Biochemist: The target is ATP-dependent helicase/nuclease subunit A from Pseudomonadota, possibly a single domain of it, and the binder is a nanobody.

Target sequence: MTGALPGPSSVAINGRIDRLVVTPDRVLVIDYKTNRPAPDALDRVDPAYVLQAAVYVAVLKRLYPDRPVEAALVWTDGPKLMPIPQAMLDAALANS

Starting nanobody: QVQLQESGGGLVQPGGSLRLSCAASGLTISDYIFGWFRQAPGKEREFVAMIIPGSGDTDYADSVKGRFTISRDNGKNTVYLQMDSLKPEDTAVYYCAAFDISPVGTTVGPIEASWGQGTQVTVSS

Predicted structure:
């Protein structure tokens, strides 16, 4: 999918190397958003944010085929950590 | 019982430096996202810095990039905020916050942070 990559603890996506948790158990994509008010529930999250996460997860699954790749948003309003279920990521890609 | 204890705040002149500490108990910091937040009087709480578990990748609010550095020492179970080139605008109560990432993948709905009590930083000439 992408060209050359840094080591397992970091991944260059669109030229950036941040917002990844890489452990033996999983890869987690984290993105934080400054929206106020932060959404209360997943169905109120801007679909563009879900699609962005879905694209990152799809790319990272090719790079880390040996473990789950998951996504979450961190809302600075709260703050709160909001996991994005795989089904929602899949739906976002199917509808794009 | 998760507890976060901030320390290292104080009074400093513009251009000075401080290092804040967030000592954690009841959790292992390598399993958590840590952030620093701050709140000045009459203002809303704002994000300052974040460090993720594992790789230790970091992110910063634009207002502090190049001046502040978040780090951790897993052996001391402590997260730090090194604050250099301090400005009067940095005056605030600084809070440490931690998010458990282990429920991601199994939990639906938001996960709230655990918070410290805060430490006052005052930058004044």
């Amino acid at each position: 999918m992408t060209g050359a990559l840094p080591g397992p603890s970091s991944v260059a996506i669109n030229g950036r190397i941040d917002r990844l948790v890489v452990t033996p158990d999983r890869v987690l994509v984290i993105d934080y958003k400054t929206n106020r008010p932060a959404p209360d529930a997943l169905d109120r999250v801007d679909p563009a944010y879900v699609l962005q996460a879905a694209v990152y997860v799809a790319v990272l699954k090719r790079l880390y085929p040996d473990r789950p790749v998951e996504a979450a948003l961190v809302w600075t309003d709260g703050p709160k950590l909001m996991p994005i279920p795989q089904a929602m990521l899949d739906a976002a890609l199917a509808n794009s | 019982q998760v507890q976060l204890q901030e320390s290292g705040g104080g009074l400093v002149q513009p251009g000075g430096s401080l290092r804040l500490s967030c000592a954690a108990s009841g959790l292992t910091i390598s399993d958590y996202i840590f952030g620093w937040f701050r709140q000045a009087p009459g203002k809303e709480r704002e994000f300052v810095a974040m460090i993720i578990p594992g790789s230790g990748d970091t992110d910063y609010a634009d207002s502090v990039k190049g001046r502040f550095t978040i780090s951790r020492d897993n052996g001391k179970n402590t997260v730090y905020l090194q604050m250099d080139s301090l400005k009067p605008e940095d005056t605030a109560v600084y809070y440490c916050a931690a998010f458990d990432i282990s429920p991601v993948g199994t939990t639906v709905g938001p996960i709230e942070a655990s918070w410290g009590q805060g430490t006052q930083v005052t930058v004044s000439s």

Where do they meet?

Structural biologist: Mostly along the target's strands, at nonpolar residues such as V21, L28, I30, Y32 and L81, and at P79 in a loop. Numbering is sequential along each chain, with no antibody scheme. The structures and all effects on binding come from computation, not experiment.

Biochemist: In the binder's CDR2, D59 rests against target Y32. What's the binding verdict on D59T?

Structural biologist: Favorable: stronger predicted binding, so this mutant becomes the best design so far. T59 still meets Y32, and binder I52 gains contact with target I30 and Y32. An uncharged, branched side chain probably suits the aromatic ring better than a carboxylate.

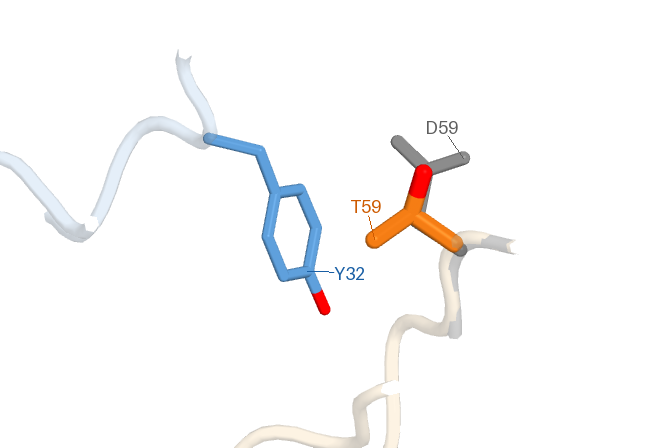
D59T beside target Y32, with the old binder laid onto the new pose, the old side chain gray, the new one orange and target residues blue. The close-ups each come from a single predicted structure, whose polar contacts are dashed; the discussion ignores those that don't recur across predictions.

Biochemist: Binder D57 touches target D18 and R19 and has a backbone hydrogen bond with Y32, which binder T58 grazes and T59 contacts. With D57E/T58H/T59I as the only difference, would binding remain the same?

Structural biologist: Yes, it is predicted to stay about the same, so these are not kept. E57 retains only R19, H58 brushes R19, and I59 meets Y32. Relief from the like charge of D18 may offset the lost bond.

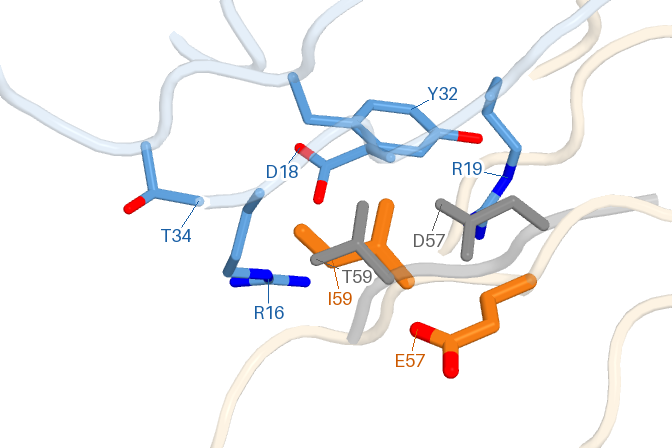
D57E and T59I near target D18, R19 and Y32.

Biochemist: Binder I52 lies against target R19, I30 and Y32. Tell me if I52V compromises binding.

Structural biologist: Yes, predicted binding is compromised. Valine trades those partners for target V21. One carbon shorter, it probably cannot span the same patch, and I52 stays.

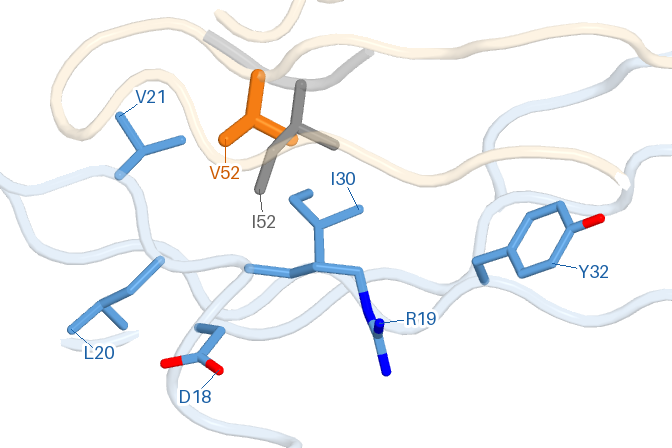
I52V among target R19, V21, I30 and Y32.

Biochemist: Back to binder T59, on target Y32. How should T59S rank against the best design so far?

Structural biologist: Below it in predicted binding. Serine still touches Y32 and even hydrogen-bonds to it and target R19, but binder I52 slips off target I30 and Y32. Threonine's methyl group seems worth more than the added polar bonds.

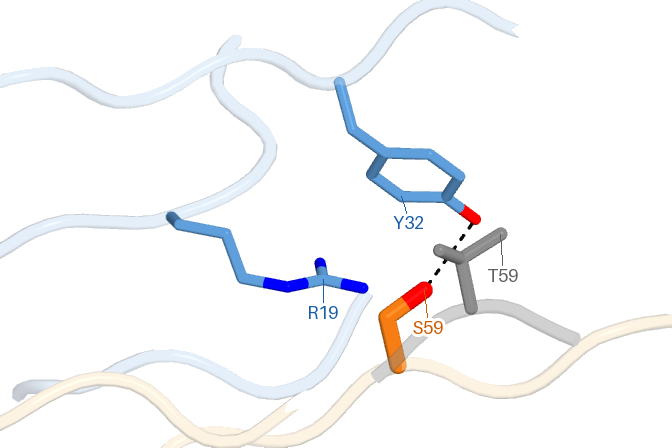
T59S beside target R19 and Y32.

Biochemist: Binder S55 hydrogen-bonds with the backbones of target D18 and L20, while T58 and S102 only skim target Y32 and R26, respectively. How would S55A/T58V/S102N change engagement?

Structural biologist: It leaves modelled engagement about unchanged and is set aside. A55 touches D18 without either bond, and the other two remain peripheral. Those bonds may contribute little, though the replacements could mask one another.

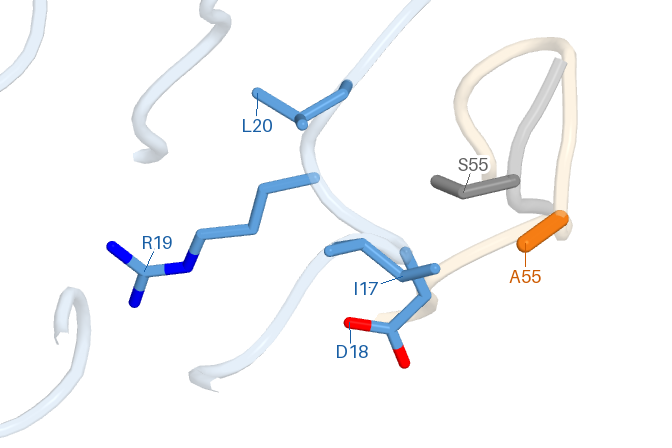
S55A near target I17, D18, R19 and L20.

Biochemist: In CDR3, V104 nestles against target L28, A72 and P83, with a backbone hydrogen bond to R26. Is V104W harmful or helpful to the complex?

Structural biologist: Very harmful, by the prediction. Tryptophan keeps A72 and P83 but loses L28 and the R26 bond. Its double ring is probably too big to settle where valine does.

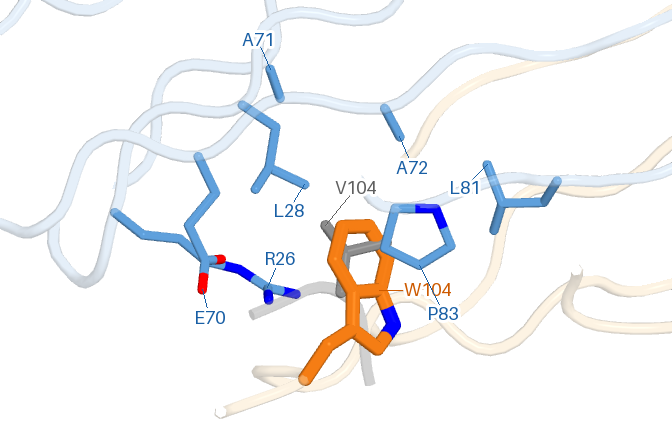
V104W among target R26, L28, A72 and P83.

Biochemist: Binder I101 touches target V21 and L28 and also has a backbone hydrogen bond with R26. What's the verdict on I101F?

Structural biologist: Unfavorable: much weaker predicted binding. Phenylalanine keeps the same partners, so its contacts don't explain the drop. Binder D57 loses its bond to target Y32, perhaps because the rigid ring alters the wider fit.

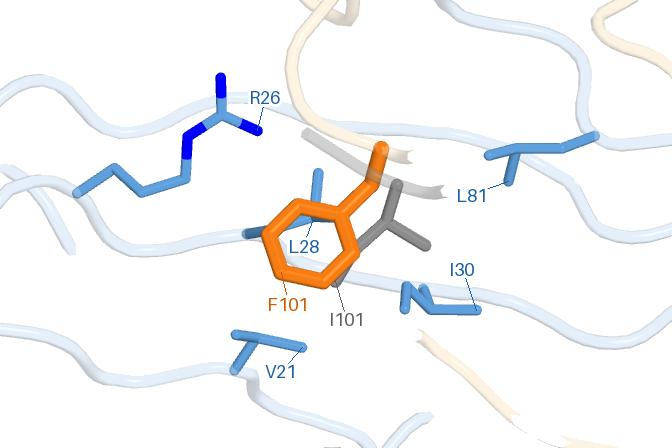
I101F among target V21, R26 and L28.

Biochemist: Binder D57 sits by target R19, Y32 and the similarly charged D18. If D57Y were the only difference, would binding remain the same?

Structural biologist: Yes, roughly, in the model, so D57 stays. Tyrosine removes the charge conflict, lies against all three residues and adds a hydrogen bond to R19. Extra contacts here apparently bring little.

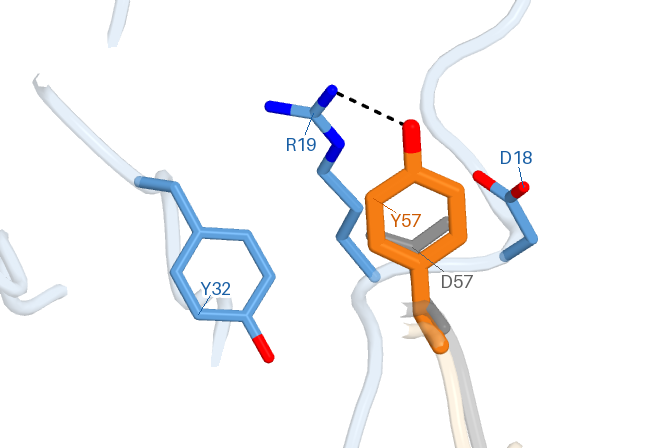
D57Y beside target D18, R19 and Y32.

Biochemist: Binder I111 pairs backbone to backbone with target L81 and leans on L81 and P83. Tell me if I111V compromises binding.

Structural biologist: Yes, it is predicted to. Valine preserves the hydrogen bond and both partners, so no lost contact accounts for it. The smaller side chain may simply cover less nonpolar surface.

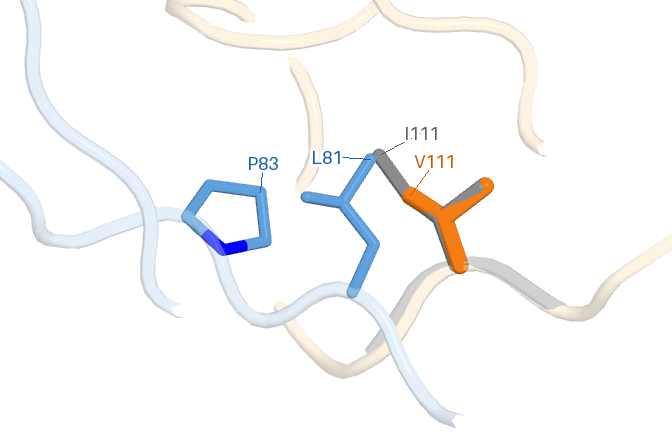
I111V against target L81 and P83.

Biochemist: Binder T59 contacts target Y32, while D100 and G109 scarcely reach target L81 and P83, respectively. How should T59L/D100W/G109F rank?

Structural biologist: Far below the best design so far in predicted binding. The mutant cannot be placed reliably on the target, so its contacts are unknown. Two new aromatic residues might distort CDR3, but no single replacement can be blamed.

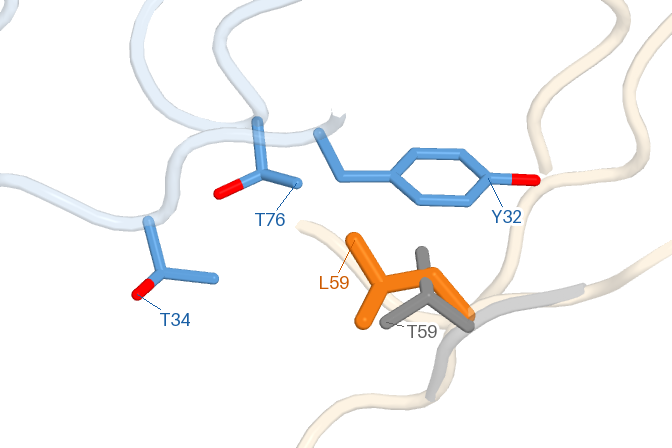
T59L near target Y32, T34 and T76, with the mutant laid onto the earlier design's pose.

Biochemist: Binder G105 just grazes target E70. How would G105P change engagement?

Structural biologist: It greatly weakens predicted engagement. Proline brushes target P83, the binder shifts, and neighboring V104 loses its backbone bond to target R26. The loop may need a backbone shape that glycine allows and proline's ring forbids.

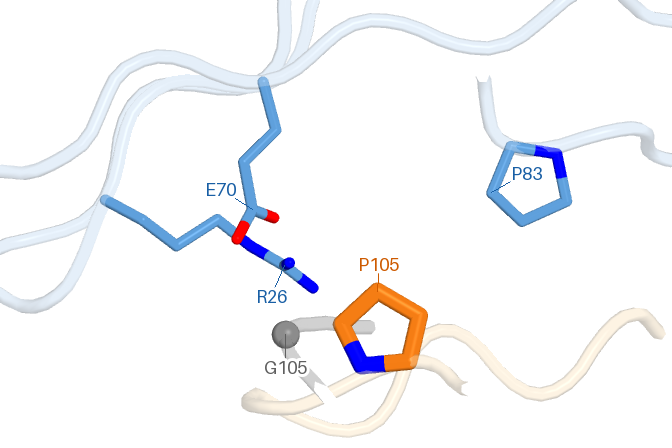
G105P near target R26, E70 and P83, with the old binder laid onto the new pose.

Biochemist: Take binder D57 again, beside target D18, R19 and Y32. Is D57A harmful or helpful?

Structural biologist: Neither; the prediction is roughly neutral, and it is not adopted. Alanine leaves D18 but keeps R19 and the backbone bond to Y32. Since tyrosine is neutral too, this side chain seems to matter little.

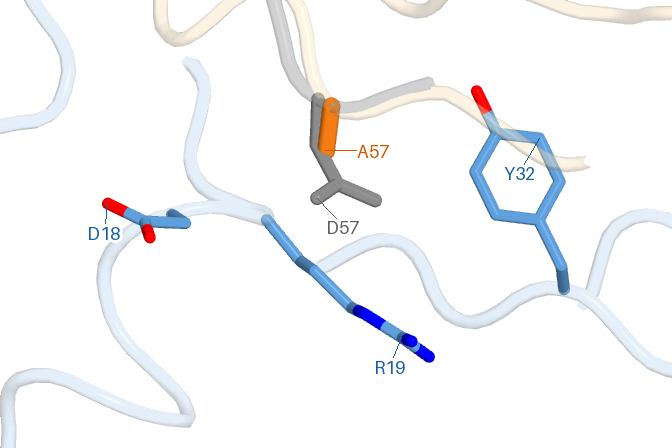
D57A beside target D18, R19 and Y32.

Biochemist: Binder G56 has no lasting target contact, T58 skims target Y32, and T59 rests on it. What's the verdict on G56L/T58P/T59I?

Structural biologist: Favorable: stronger predicted binding, making this the best design so far. Their contacts hardly change, and binder D57 loses its bond to Y32, so contacts don't explain the gain. Proline might steady CDR2, but the credit belongs to the set, especially as T59I also appears in a neutral mutant.

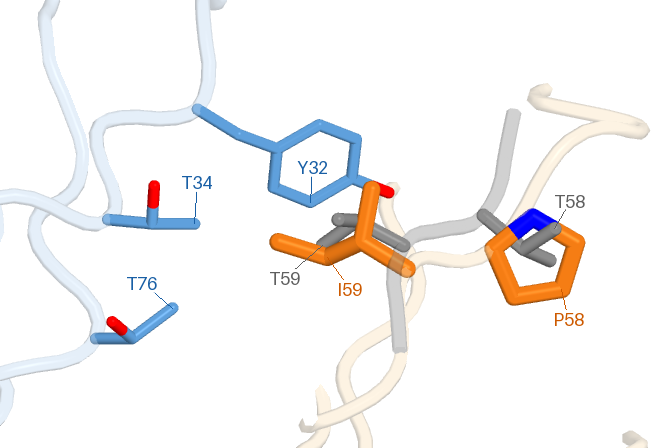
T59I and T58P near target Y32, T34 and T76.

Biochemist: Binder I52 now touches target R19, I30 and Y32, with a backbone hydrogen bond to Y32. With only I52F added, would binding remain the same?

Structural biologist: Yes, computed binding is about level, and I52 stays. Phenylalanine keeps R19 and I30 and exchanges Y32 for target V74. Given the valine result, enough nonpolar reach may matter more here than exact shape.

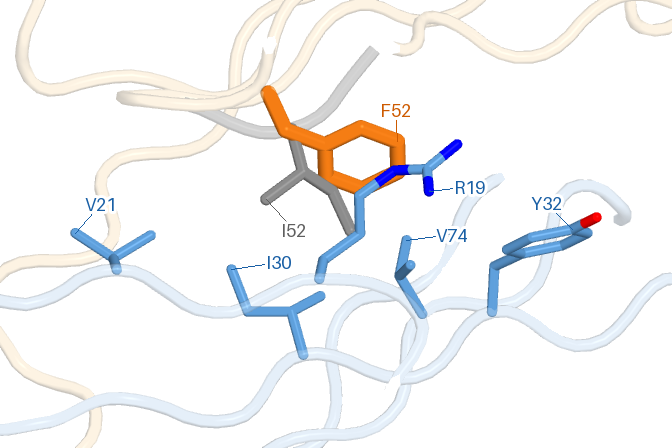
I52F among target R19, I30, Y32 and V74.

Biochemist: Binder I111 covers target L81 and P83. Tell me if I111R compromises binding.

Structural biologist: Yes, binding is expected to weaken. Arginine holds on to L81, backbone bond included, but loses P83. A long, charged side chain seems a poor match for this nonpolar patch.

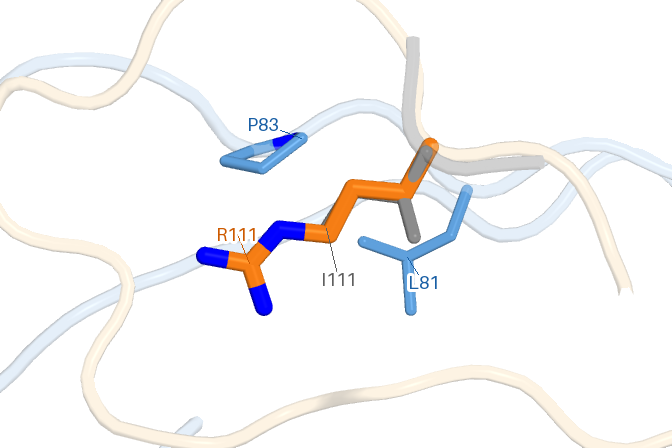
I111R beside target L81 and P83.

Biochemist: Binder I101 contacts target V21 and L28, V104 contacts L28, A72 and P83, and both bond with R26. Binder G109 grazes target L42, L81 and P83. How should I101M/V104F/G109R rank?

Structural biologist: Below the best design so far in predicted binding. M101 loses V21, F104 adds target E70 and L81 but loses its R26 bond, and R109 stays marginal. Bulk at 104 may again be unhelpful, although this mutant doesn't isolate it.

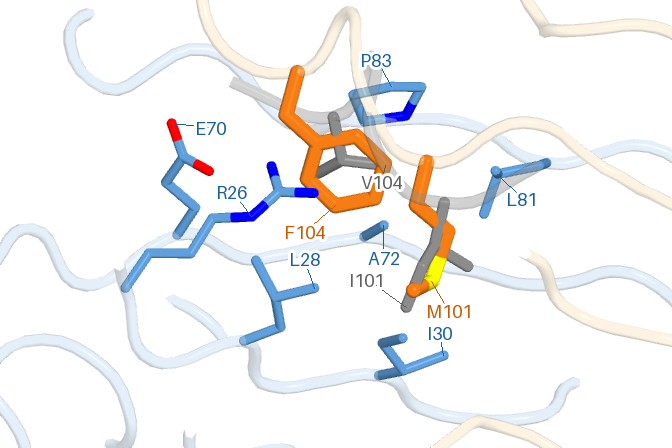
V104F and I101M among target R26, L28, E70, A72, L81 and P83.

Biochemist: Binder F99 spreads over target V74, P79, K80 and L81. How would F99T change engagement?

Structural biologist: It strengthens predicted engagement and is carried forward. Threonine touches only L81, but binder A97 and A113 now reach P79, and binder M50 reaches target T76. Removing the ring may let the surrounding surfaces close together.

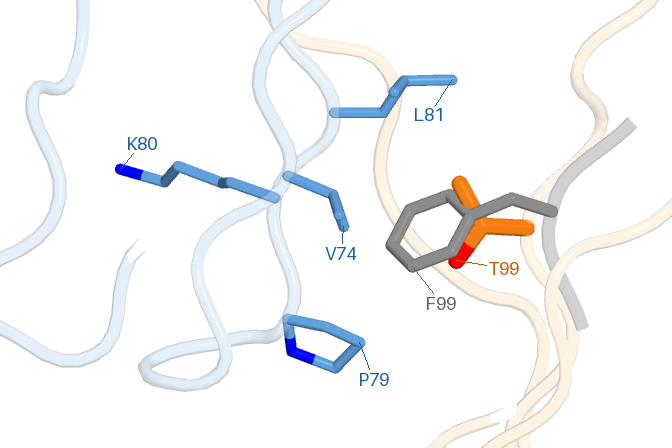
F99T among target V74, P79, K80 and L81.

Biochemist: In this design, binder G105 lightly touches target R26 and E70. Is G105P harmful or helpful here?

Structural biologist: Very harmful again, in the model. Proline lies against target P83, while binder M50 and I52 lose target Y32. A similar outcome in two backgrounds supports a need for glycine's backbone freedom.

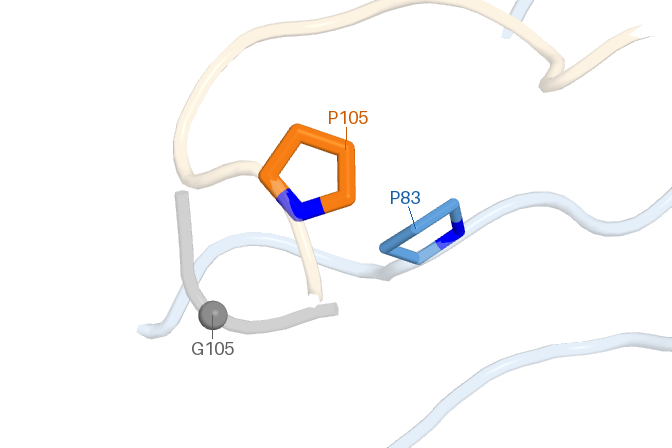
G105P beside target P83, with the old binder laid onto the new pose.

Biochemist: Binder A113 sits against target P79. What's the verdict on A113L?

Structural biologist: Unfavorable: much weaker predicted binding. Leucine touches P79 and adds target K80, but binder A97 loses P79. The larger side chain probably props open a close fit.

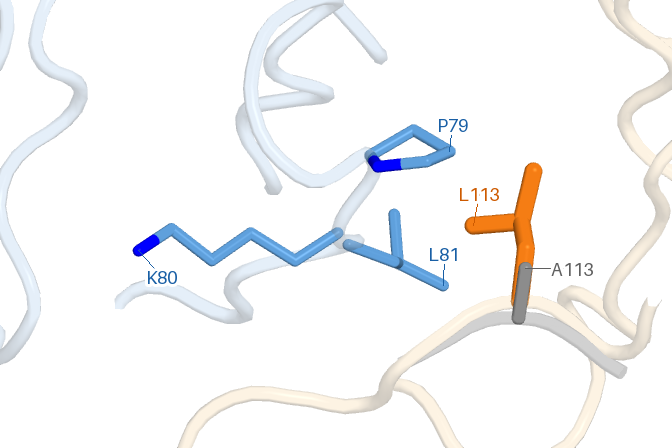
A113L near target P79, K80 and L81.

Biochemist: Which design is best overall?

Structural biologist: The one carrying G56L/T58P/D59I/F99T relative to the start. Its predicted binding is far better than the starting nanobody's, and its interface is modelled with confidence.

Final sequence: QVQLQESGGGLVQPGGSLRLSCAASGLTISDYIFGWFRQAPGKEREFVAMIIPGSLDPIYADSVKGRFTISRDNGKNTVYLQMDSLKPEDTAVYYCAATDISPVGTTVGPIEASWGQGTQVTVSS

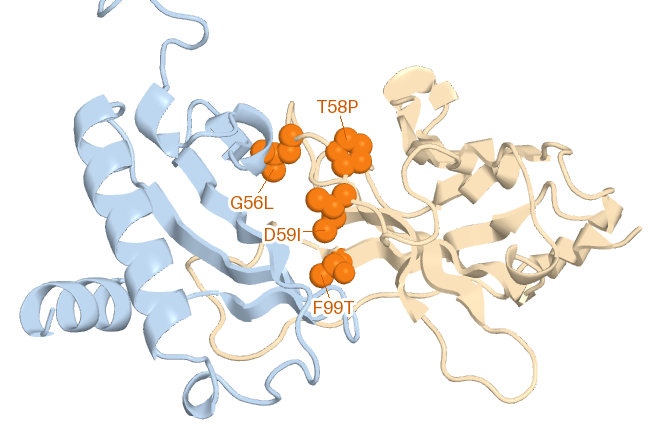
The final complex, with the target pale blue, the binder pale orange and the side chains that differ from the start as orange spheres.

Biochemist: So what does this target want from a binder?

Structural biologist: The predictions favor closely sized nonpolar side chains along its strands, supported by backbone hydrogen bonds. In CDR3, that means isoleucine at 101 against target V21 and L28, valine at 104 against L28, A72 and P83, and isoleucine at 111 against L81 and P83. They also favor small binder residues near target P79 and L81, namely T99 and A113, and glycine at 105.

In CDR2, they favor isoleucine or phenylalanine at 52 to reach target I30, and an uncharged, beta-branched residue at 59 on target Y32, best as isoleucine together with binder L56 and P58. Position 57 is tolerant. Framework F37 and W115 touch target P79, and binder E44 forms a salt bridge with target R36, though no mutant tests them.

The predictions argue against aromatic bulk at binder 101 or 104, leucine at 113, proline at 105, arginine at 111, and trimming 52, 59 or 111. Fit appears to count for more than added contacts.